Interviewer: Which surface of the Providencia protein DsrB does this 94-residue minibinder cover?

The target sequence is: MNINDRVYVKTDGEERREGTILLIEPFNEGVMYLIALPDYPEGIWFFNEKEGDEGIFVTPIERSVSS

The starting binder is: DAEVERVLRRLGPNLFEFLRKKRSPEDVEKMASLMLSTIGITDERLRERLKEEFASFLRRVMALGKSKFSKEEKERIEAEIRRLIAKALRIKRQ

In silico complex, binder last:
């Protein structure tokens, strides 16, 4: 995933939102993404855990390898 | 204070996910630094002064050893975060 990519973000519950990656901060145990949303153009931080699939909150909108 | 609440909103949704596990000392420092950057603290002397206070808070919450936080626990922790943000903003404004 790269800066300016369009992504889905998981909120509390099942609602997901679309946003744009502003910053990516690698951590040893995962990656922090700053995601711009319509109500927060300066971005909200989301954390994807390195271990475990249940800790994934940011996913690319494009999941196909053809693009 | 609206600025405090906006910063809290930008940090809070996934901060509890970070705090549910004991994180490495390096990741704790990175999170503290990230919090200060989100608040807008760019002066290196102020960052050094505040970073340990933020990191110490993060370590205290992780020491609770909780994999889940109740609504009451989240509210209490958010109050502490709000105090840290308010302190940092007051110092930034000087």
């Amino acid at each position: 995933m790269n800066i300016n990519d369009r992504v889905y973000v998981k909120t509390d519950g099942e609602e997901r939102r679309e946003g744009t990656i502003l910053l990516i901060e690698p951590f040893n145990e995962g990656v922090m993404y700053l995601i711009a949303l319509p109500d927060y153009p300066e971005g909200i931080w989301f954390f994807n855990e390195k271990e475990g699939d249940e800790g994934i909150f940011v996913t690319p909108i494009e999941r196909s390898v053809s693009s | 204070d609206a600025e405090v609440e906006r910063v809290l909103r930008r940090l809070g949704p996934n901060l509890f996910e970070f705090l549910r596990k004991k994180r490495s000392p390096e990741d704790v420092e990175k999170m503290a630094s990230l919090m200060l950057s989100t608040i807008g603290i760019t002066d290196e002397r102020l960052r050094e002064r505040l970073k340990e206070e933020f990191a110490s808070f993060l370590r205290r919450v992780m020491a609770l050893g909780k994999s889940k936080f109740s609504k009451e626990e989240k509210e209490r922790i958010e109050a502490e975060i709000r105090r840290l943000i308010a302190k940092a903003l007051r110092i930034k404004r000087q």

Designer: It covers strands bearing the target's Phe27, Met32, Trp45, Phe46 and Phe47, along with nearby acidic loops, mainly using its first two helices. Every structure here is modeled, and every verdict on binding is computed rather than measured.

Interviewer: In the first trial, is R10N+N14V bad news for binding?

Designer: No, the prediction is neutral. Binder Asn10 keeps the backbone hydrogen bond to target Trp45 but gives up arginine's contacts with Tyr40, Glu42 and Gly43. Binder Val14 trades a hydrogen bond for broader hydrophobic packing. Loss and gain may cancel, and the starting design remains the parent sequence, the one we build on.

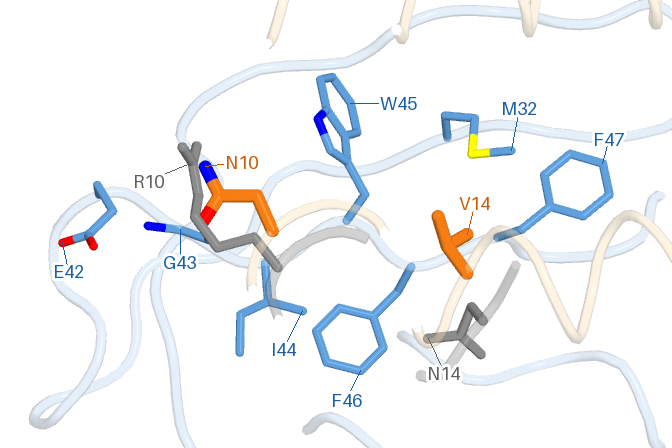
R10N+N14V is shown near target Met32, Glu42 and Trp45, with old side chains gray, new ones orange and target residues blue. Only one of the repeated predictions is pictured each time, with dashes for its possible hydrogen bonds; the description keeps to bonds found in a majority of the models.

Interviewer: How does E17M+D27L compare with the parent sequence in affinity?

Designer: It is predicted to fall short. Binder Met17 removes a negative charge near target Glu49, but Leu27 loses aspartate's hydrogen bonds to the backbone of target Asn28 and Glu29. That loss may outweigh any relief from repulsion.

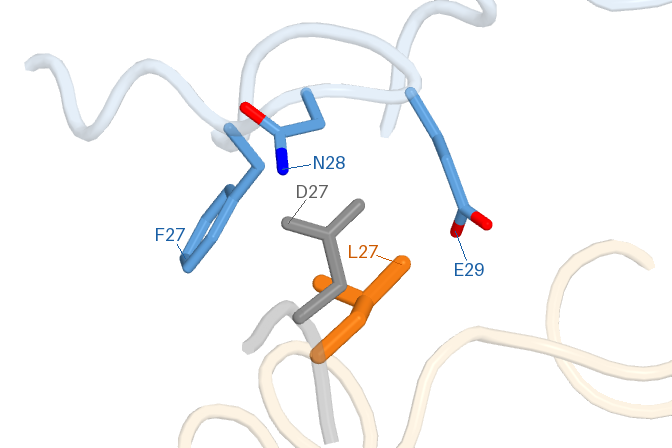
D27L is shown beside target Phe27, Asn28 and Glu29.

Interviewer: Explain what N14T+E17R does to binding.

Designer: It enhances predicted binding and becomes the parent sequence. In the binder's first helix, Thr14 keeps the hydrogen bond to target Trp45's backbone while packing against that residue and Met32. Binder Arg17 turns a like-charge encounter with target Glu49 into a salt bridge, and binder Arg20 now pairs with target Glu54. Either replacement could be responsible.

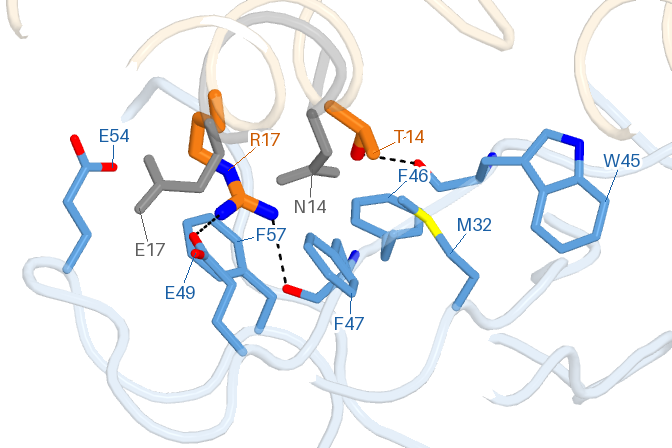
N14T+E17R is shown with target Met32, Trp45, Glu49, Glu54 and Phe57.

Interviewer: Does R6E+T14F leave binding unchanged?

Designer: No, predicted binding drops sharply. Binder Arg6 engages target Asp39, Tyr40 and Glu42, whereas glutamate finds no lasting partner on that acidic loop. Binder Phe14 still rests against target Met32 and Trp45, but lacks threonine's hydrogen bond.

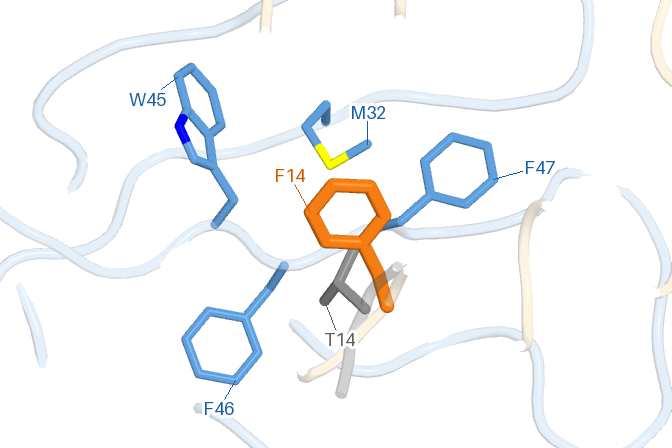
T14F is shown with target Met32, Trp45, Phe46 and Phe47.

Interviewer: Is D1S+V28I a tighter or looser binder than the parent sequence?

Designer: Tighter, by prediction, so both replacements join N14T+E17R in the parent sequence. Neither the binder's first residue nor position 28 in its second helix touches the target steadily, before or after, so the contacts don't explain the gain. In this parent's model, binder Arg17 pairs with target Glu54.

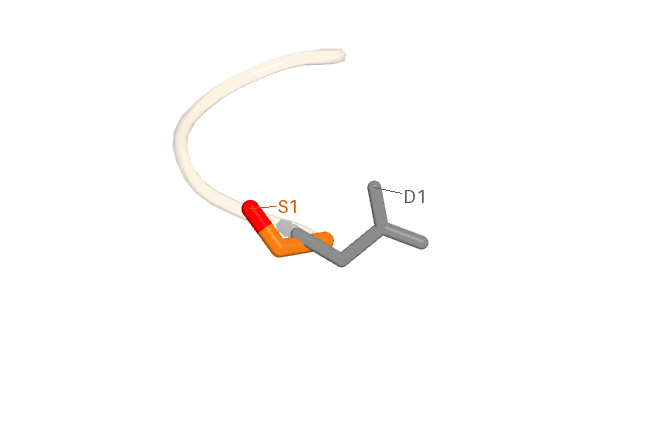
D1S is shown with no target residue close enough to draw.

Interviewer: Is R23N+L34I bad news for binding?

Designer: Yes, predicted binding suffers badly. Arg23, in a binder loop, forms salt bridges with target Glu29 and Glu49, while the shorter, neutral asparagine only grazes Glu29. Binder Ile34 retains leucine's hydrophobic partners, so the lost bridges are a plausible cause, though the replacements aren't separated.

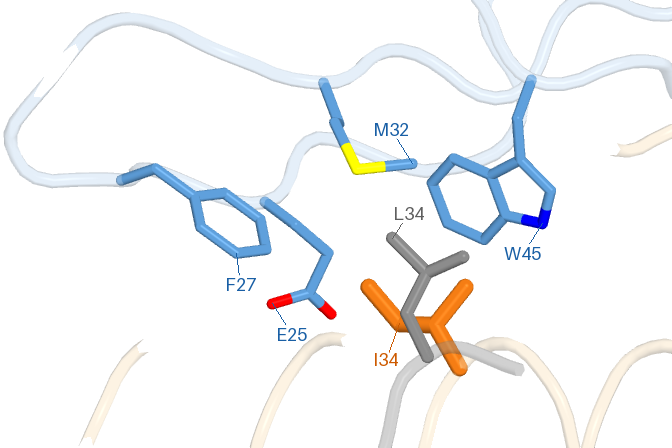
L34I is shown with target Glu25, Phe27, Met32 and Trp45.

Interviewer: How does L11F+T42E measure up to the parent sequence?

Designer: It matches it closely in predicted affinity, and isn't carried forward. Binder Leu11 lies against target Trp45, which the larger phenylalanine only brushes. Binder loop position 42 has no steady target partner as either threonine or glutamate.

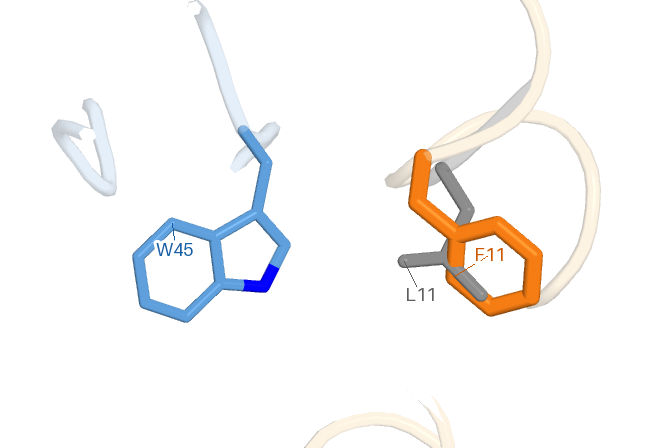
L11F is shown beside target Trp45.

Interviewer: What does R6E+D27S do to binding?

Designer: It impairs predicted binding. Binder Glu6 again lets go of the target's Asp39, Tyr40 and Glu42, as might follow from reversing a charge beside an acidic loop. Binder Ser27 still hydrogen-bonds to target Asn28 and Glu29, and sheds a like charge, without rescuing the pair.

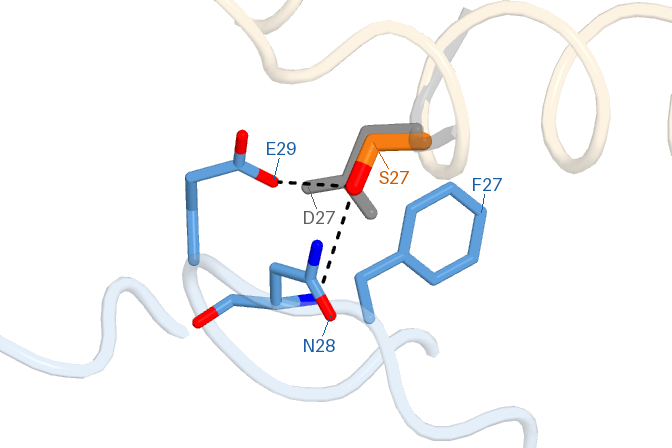
D27S is shown with target Phe27, Asn28 and Glu29.

Interviewer: Is binding the same with R9S+R10E?

Designer: No, computed binding goes down. Both binder arginines lean on target Tyr40, and neither replacement does. Binder Glu10 keeps the backbone bond to target Trp45 but brings negative charge close to Glu42, which probably repels it.

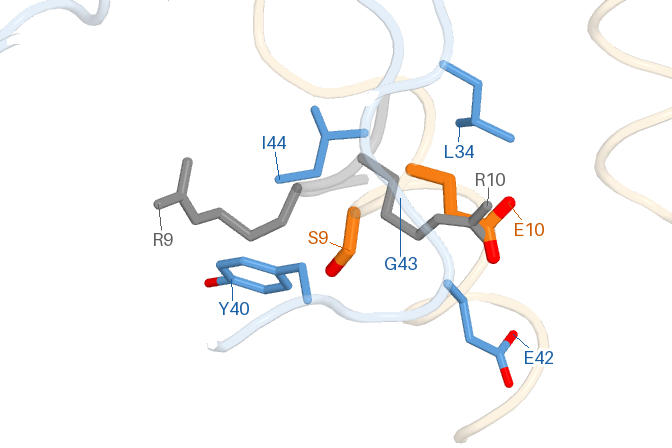
R9S+R10E is shown with target Tyr40, Glu42, Gly43 and Ile44.

Interviewer: Does R9I+D27F bind more tightly or more loosely?

Designer: Far more loosely, in the prediction. Binder Ile9 still meets target Tyr40, but phenylalanine at binder position 27 loses the hydrogen bonds to target Asn28 and Glu29. Binder Thr14 also parts from target Met32 and Trp45, suggesting that the added bulk shifts how the helices sit.

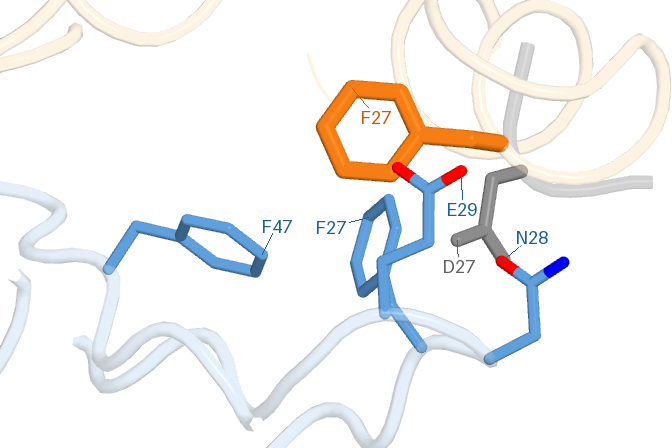
D27F is shown with target Phe27, Asn28, Glu29 and Phe47.

Interviewer: Does R10Q+K21R hurt binding?

Designer: No, it is predicted to be neutral, and the parent sequence stays. Binder Gln10 preserves the hydrogen bonds to the backbone of target Glu42 and Gly43, while binder Arg21 keeps the salt bridge to target Glu49. A positive charge at position 10 therefore seems dispensable here.

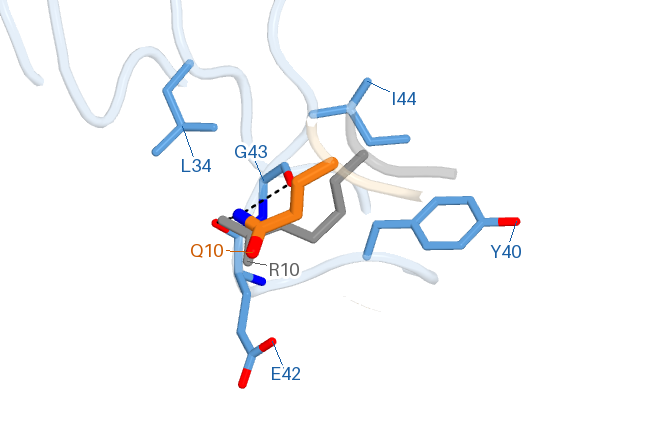
R10Q is shown with target Tyr40, Glu42, Gly43 and Ile44.

Interviewer: Where does R17Y+K30Y stand against the parent sequence?

Designer: It falls short in modeled affinity. Binder Tyr17 touches more of the target, including Phe47 and Glu49, yet both salt bridges to target Glu54 disappear. Binder Tyr30 loses lysine's hydrogen bond to target Pro26's backbone. The extra packing apparently doesn't repay those polar losses.

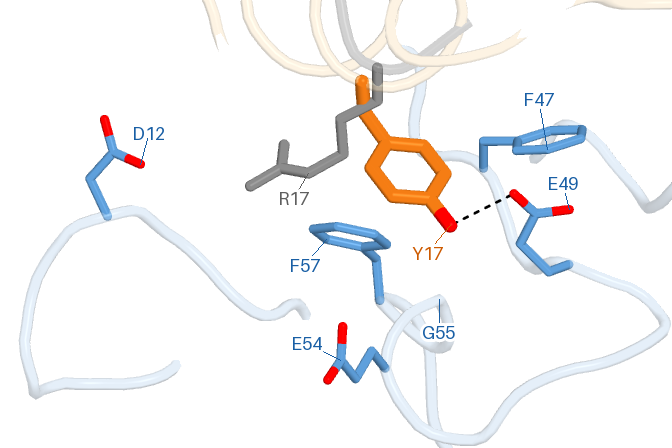
R17Y is shown with target Phe47, Glu49, Glu54 and Phe57.

Interviewer: Describe the effect of F18L+E26D.

Designer: It weakens predicted binding. Binder Phe18 spans target Phe27 and Phe47, whereas leucine reaches only Phe47. Binder Asp26, a carbon shorter than glutamate, loses the hydrogen bond to target Asn28. Reach may matter at either position.

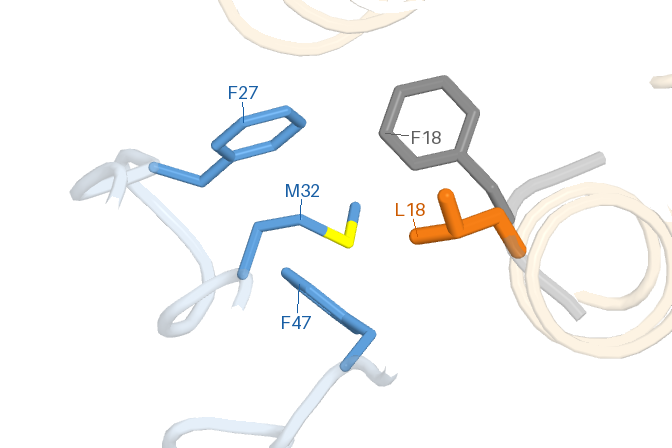
F18L is shown with target Phe27, Met32 and Phe47.

Interviewer: Does R9Q+L34M leave affinity where it is?

Designer: No, expected affinity falls. Binder Gln9 stays against target Tyr40, while binder Met34 keeps target Met32 and Trp45 but loses Phe27. Branched leucine may fill this patch better than flexible methionine, although this trial also removes a positive charge.

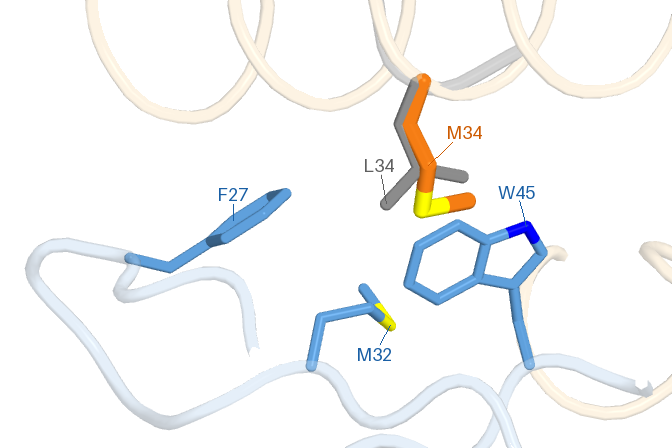
L34M is shown with target Phe27, Met32 and Trp45.

Interviewer: Is R10N+T14F tighter or looser than the parent sequence?

Designer: Much looser, as modeled. Binder Asn10 loses its hold on target Tyr40, Glu42 and Ile44, and Phe14 gains target Phe46 but forfeits the hydrogen bond to Trp45. R10N is tolerated alongside valine earlier, whereas both Phe14 trials fare very poorly, which suggests that position 14 has little room for a ring.

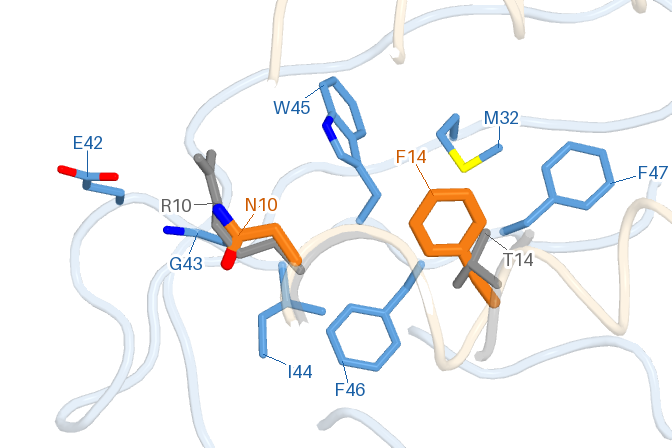
R10N+T14F is shown with target Met32, Glu42, Gly43, Trp45 and Phe46.

Interviewer: Is D27S+K30E bad news?

Designer: Yes, predicted binding suffers. Binder Ser27 now contacts only target Glu29, and binder Glu30 bonds to the backbone of target Asn28 instead of Pro26. Farther away, binder Arg6 loses its loop contacts, so the cost may be spread across the interface.

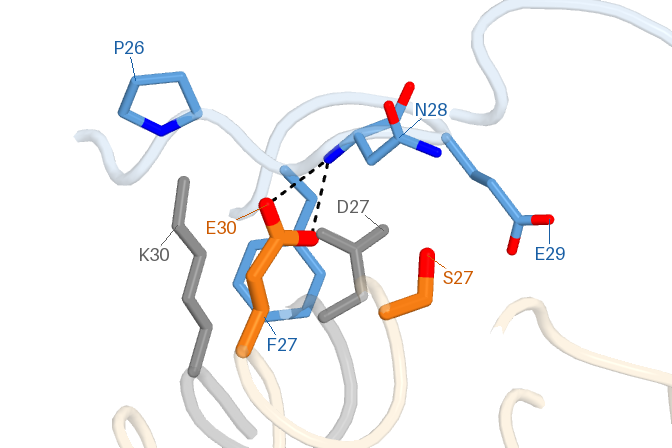
D27S+K30E is shown with target Pro26, Phe27, Asn28 and Glu29.

Interviewer: How does T14E+M31K compare with the parent sequence?

Designer: It falls far short in predicted affinity. Binder Thr14 and Met31 both nestle against target Met32, and neither charged replacement does. Glu14 also loses target Trp45. Placing charges on this hydrophobic patch is probably costly, since they must shed water to fit.

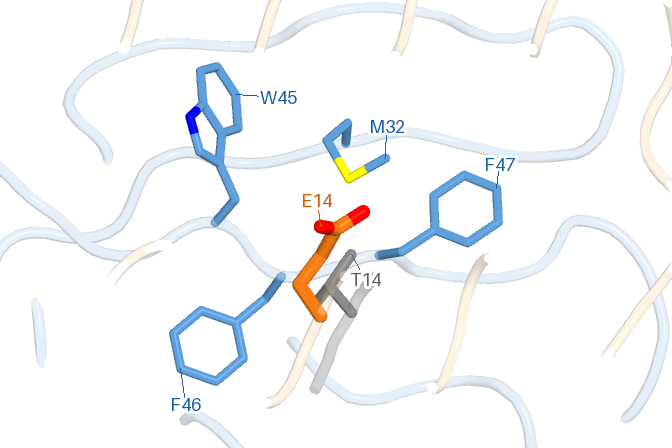
T14E is shown with target Met32, Trp45, Phe46 and Phe47.

Interviewer: Explain what F18S+R20K does.

Designer: It severely impairs predicted binding. Small, polar Ser18 on the binder loses target Phe27 and scarcely reaches Phe47, likely leaving those rings poorly covered. Binder Lys20 keeps arginine's charge but not its salt bridge to target Glu54.

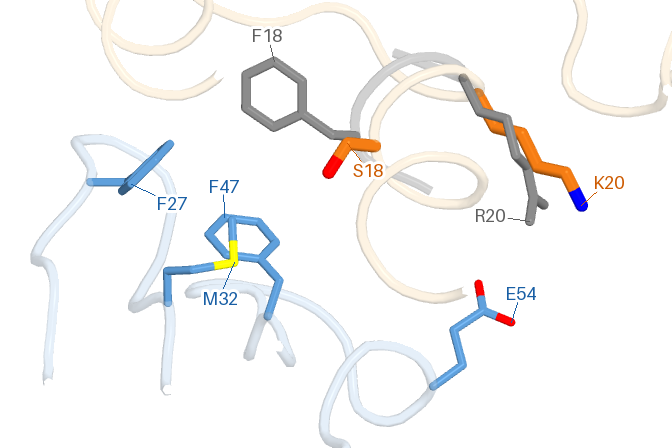
F18S+R20K is shown with target Phe27, Met32, Phe47 and Glu54.

Interviewer: Which design is best overall?

Designer: The one carrying D1S+N14T+E17R+V28I. It is predicted to bind far better than the start, with a confidently modeled interface.

Its sequence is: SAEVERVLRRLGPTLFRFLRKKRSPEDIEKMASLMLSTIGITDERLRERLKEEFASFLRRVMALGKSKFSKEEKERIEAEIRRLIAKALRIKRQ

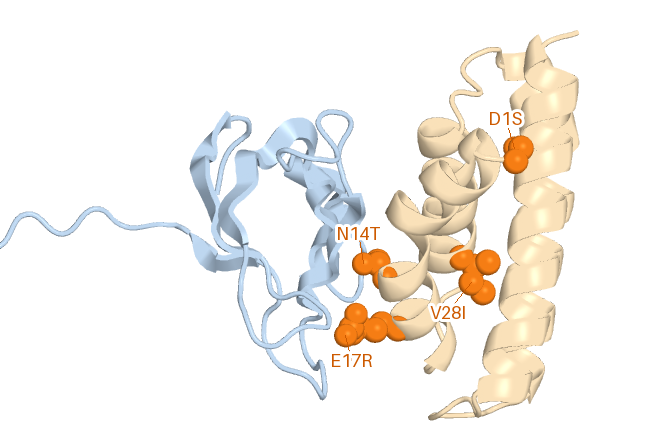
The whole final complex is shown with the target pale blue, the binder pale orange and the D1S+N14T+E17R+V28I side chains as orange spheres.

Interviewer: What does this target want from a binder?

Designer: The predictions favor a fitted hydrophobic center with polar and positive residues around it, though paired replacements make each position's role an inference. In the center, they favor binder Phe18, Met31 and Leu34 over the target's Phe27, Met32, Trp45 and Phe47. Binder position 14 suits a compact side chain such as threonine, which both packs and hydrogen-bonds.

Around the edge, they favor binder arginines at 6, 17, 20 and 23, and lysine or arginine at 21, facing the target's glutamates. Binder Asp27 and Lys30 supply hydrogen bonds to the target's backbone, as does position 10, which seems to accept neutral amides as well as arginine.

They disfavor acidic residues at binder positions 6 and 10, rings at 14 and 27, charges in the hydrophobic center and smaller side chains at 18.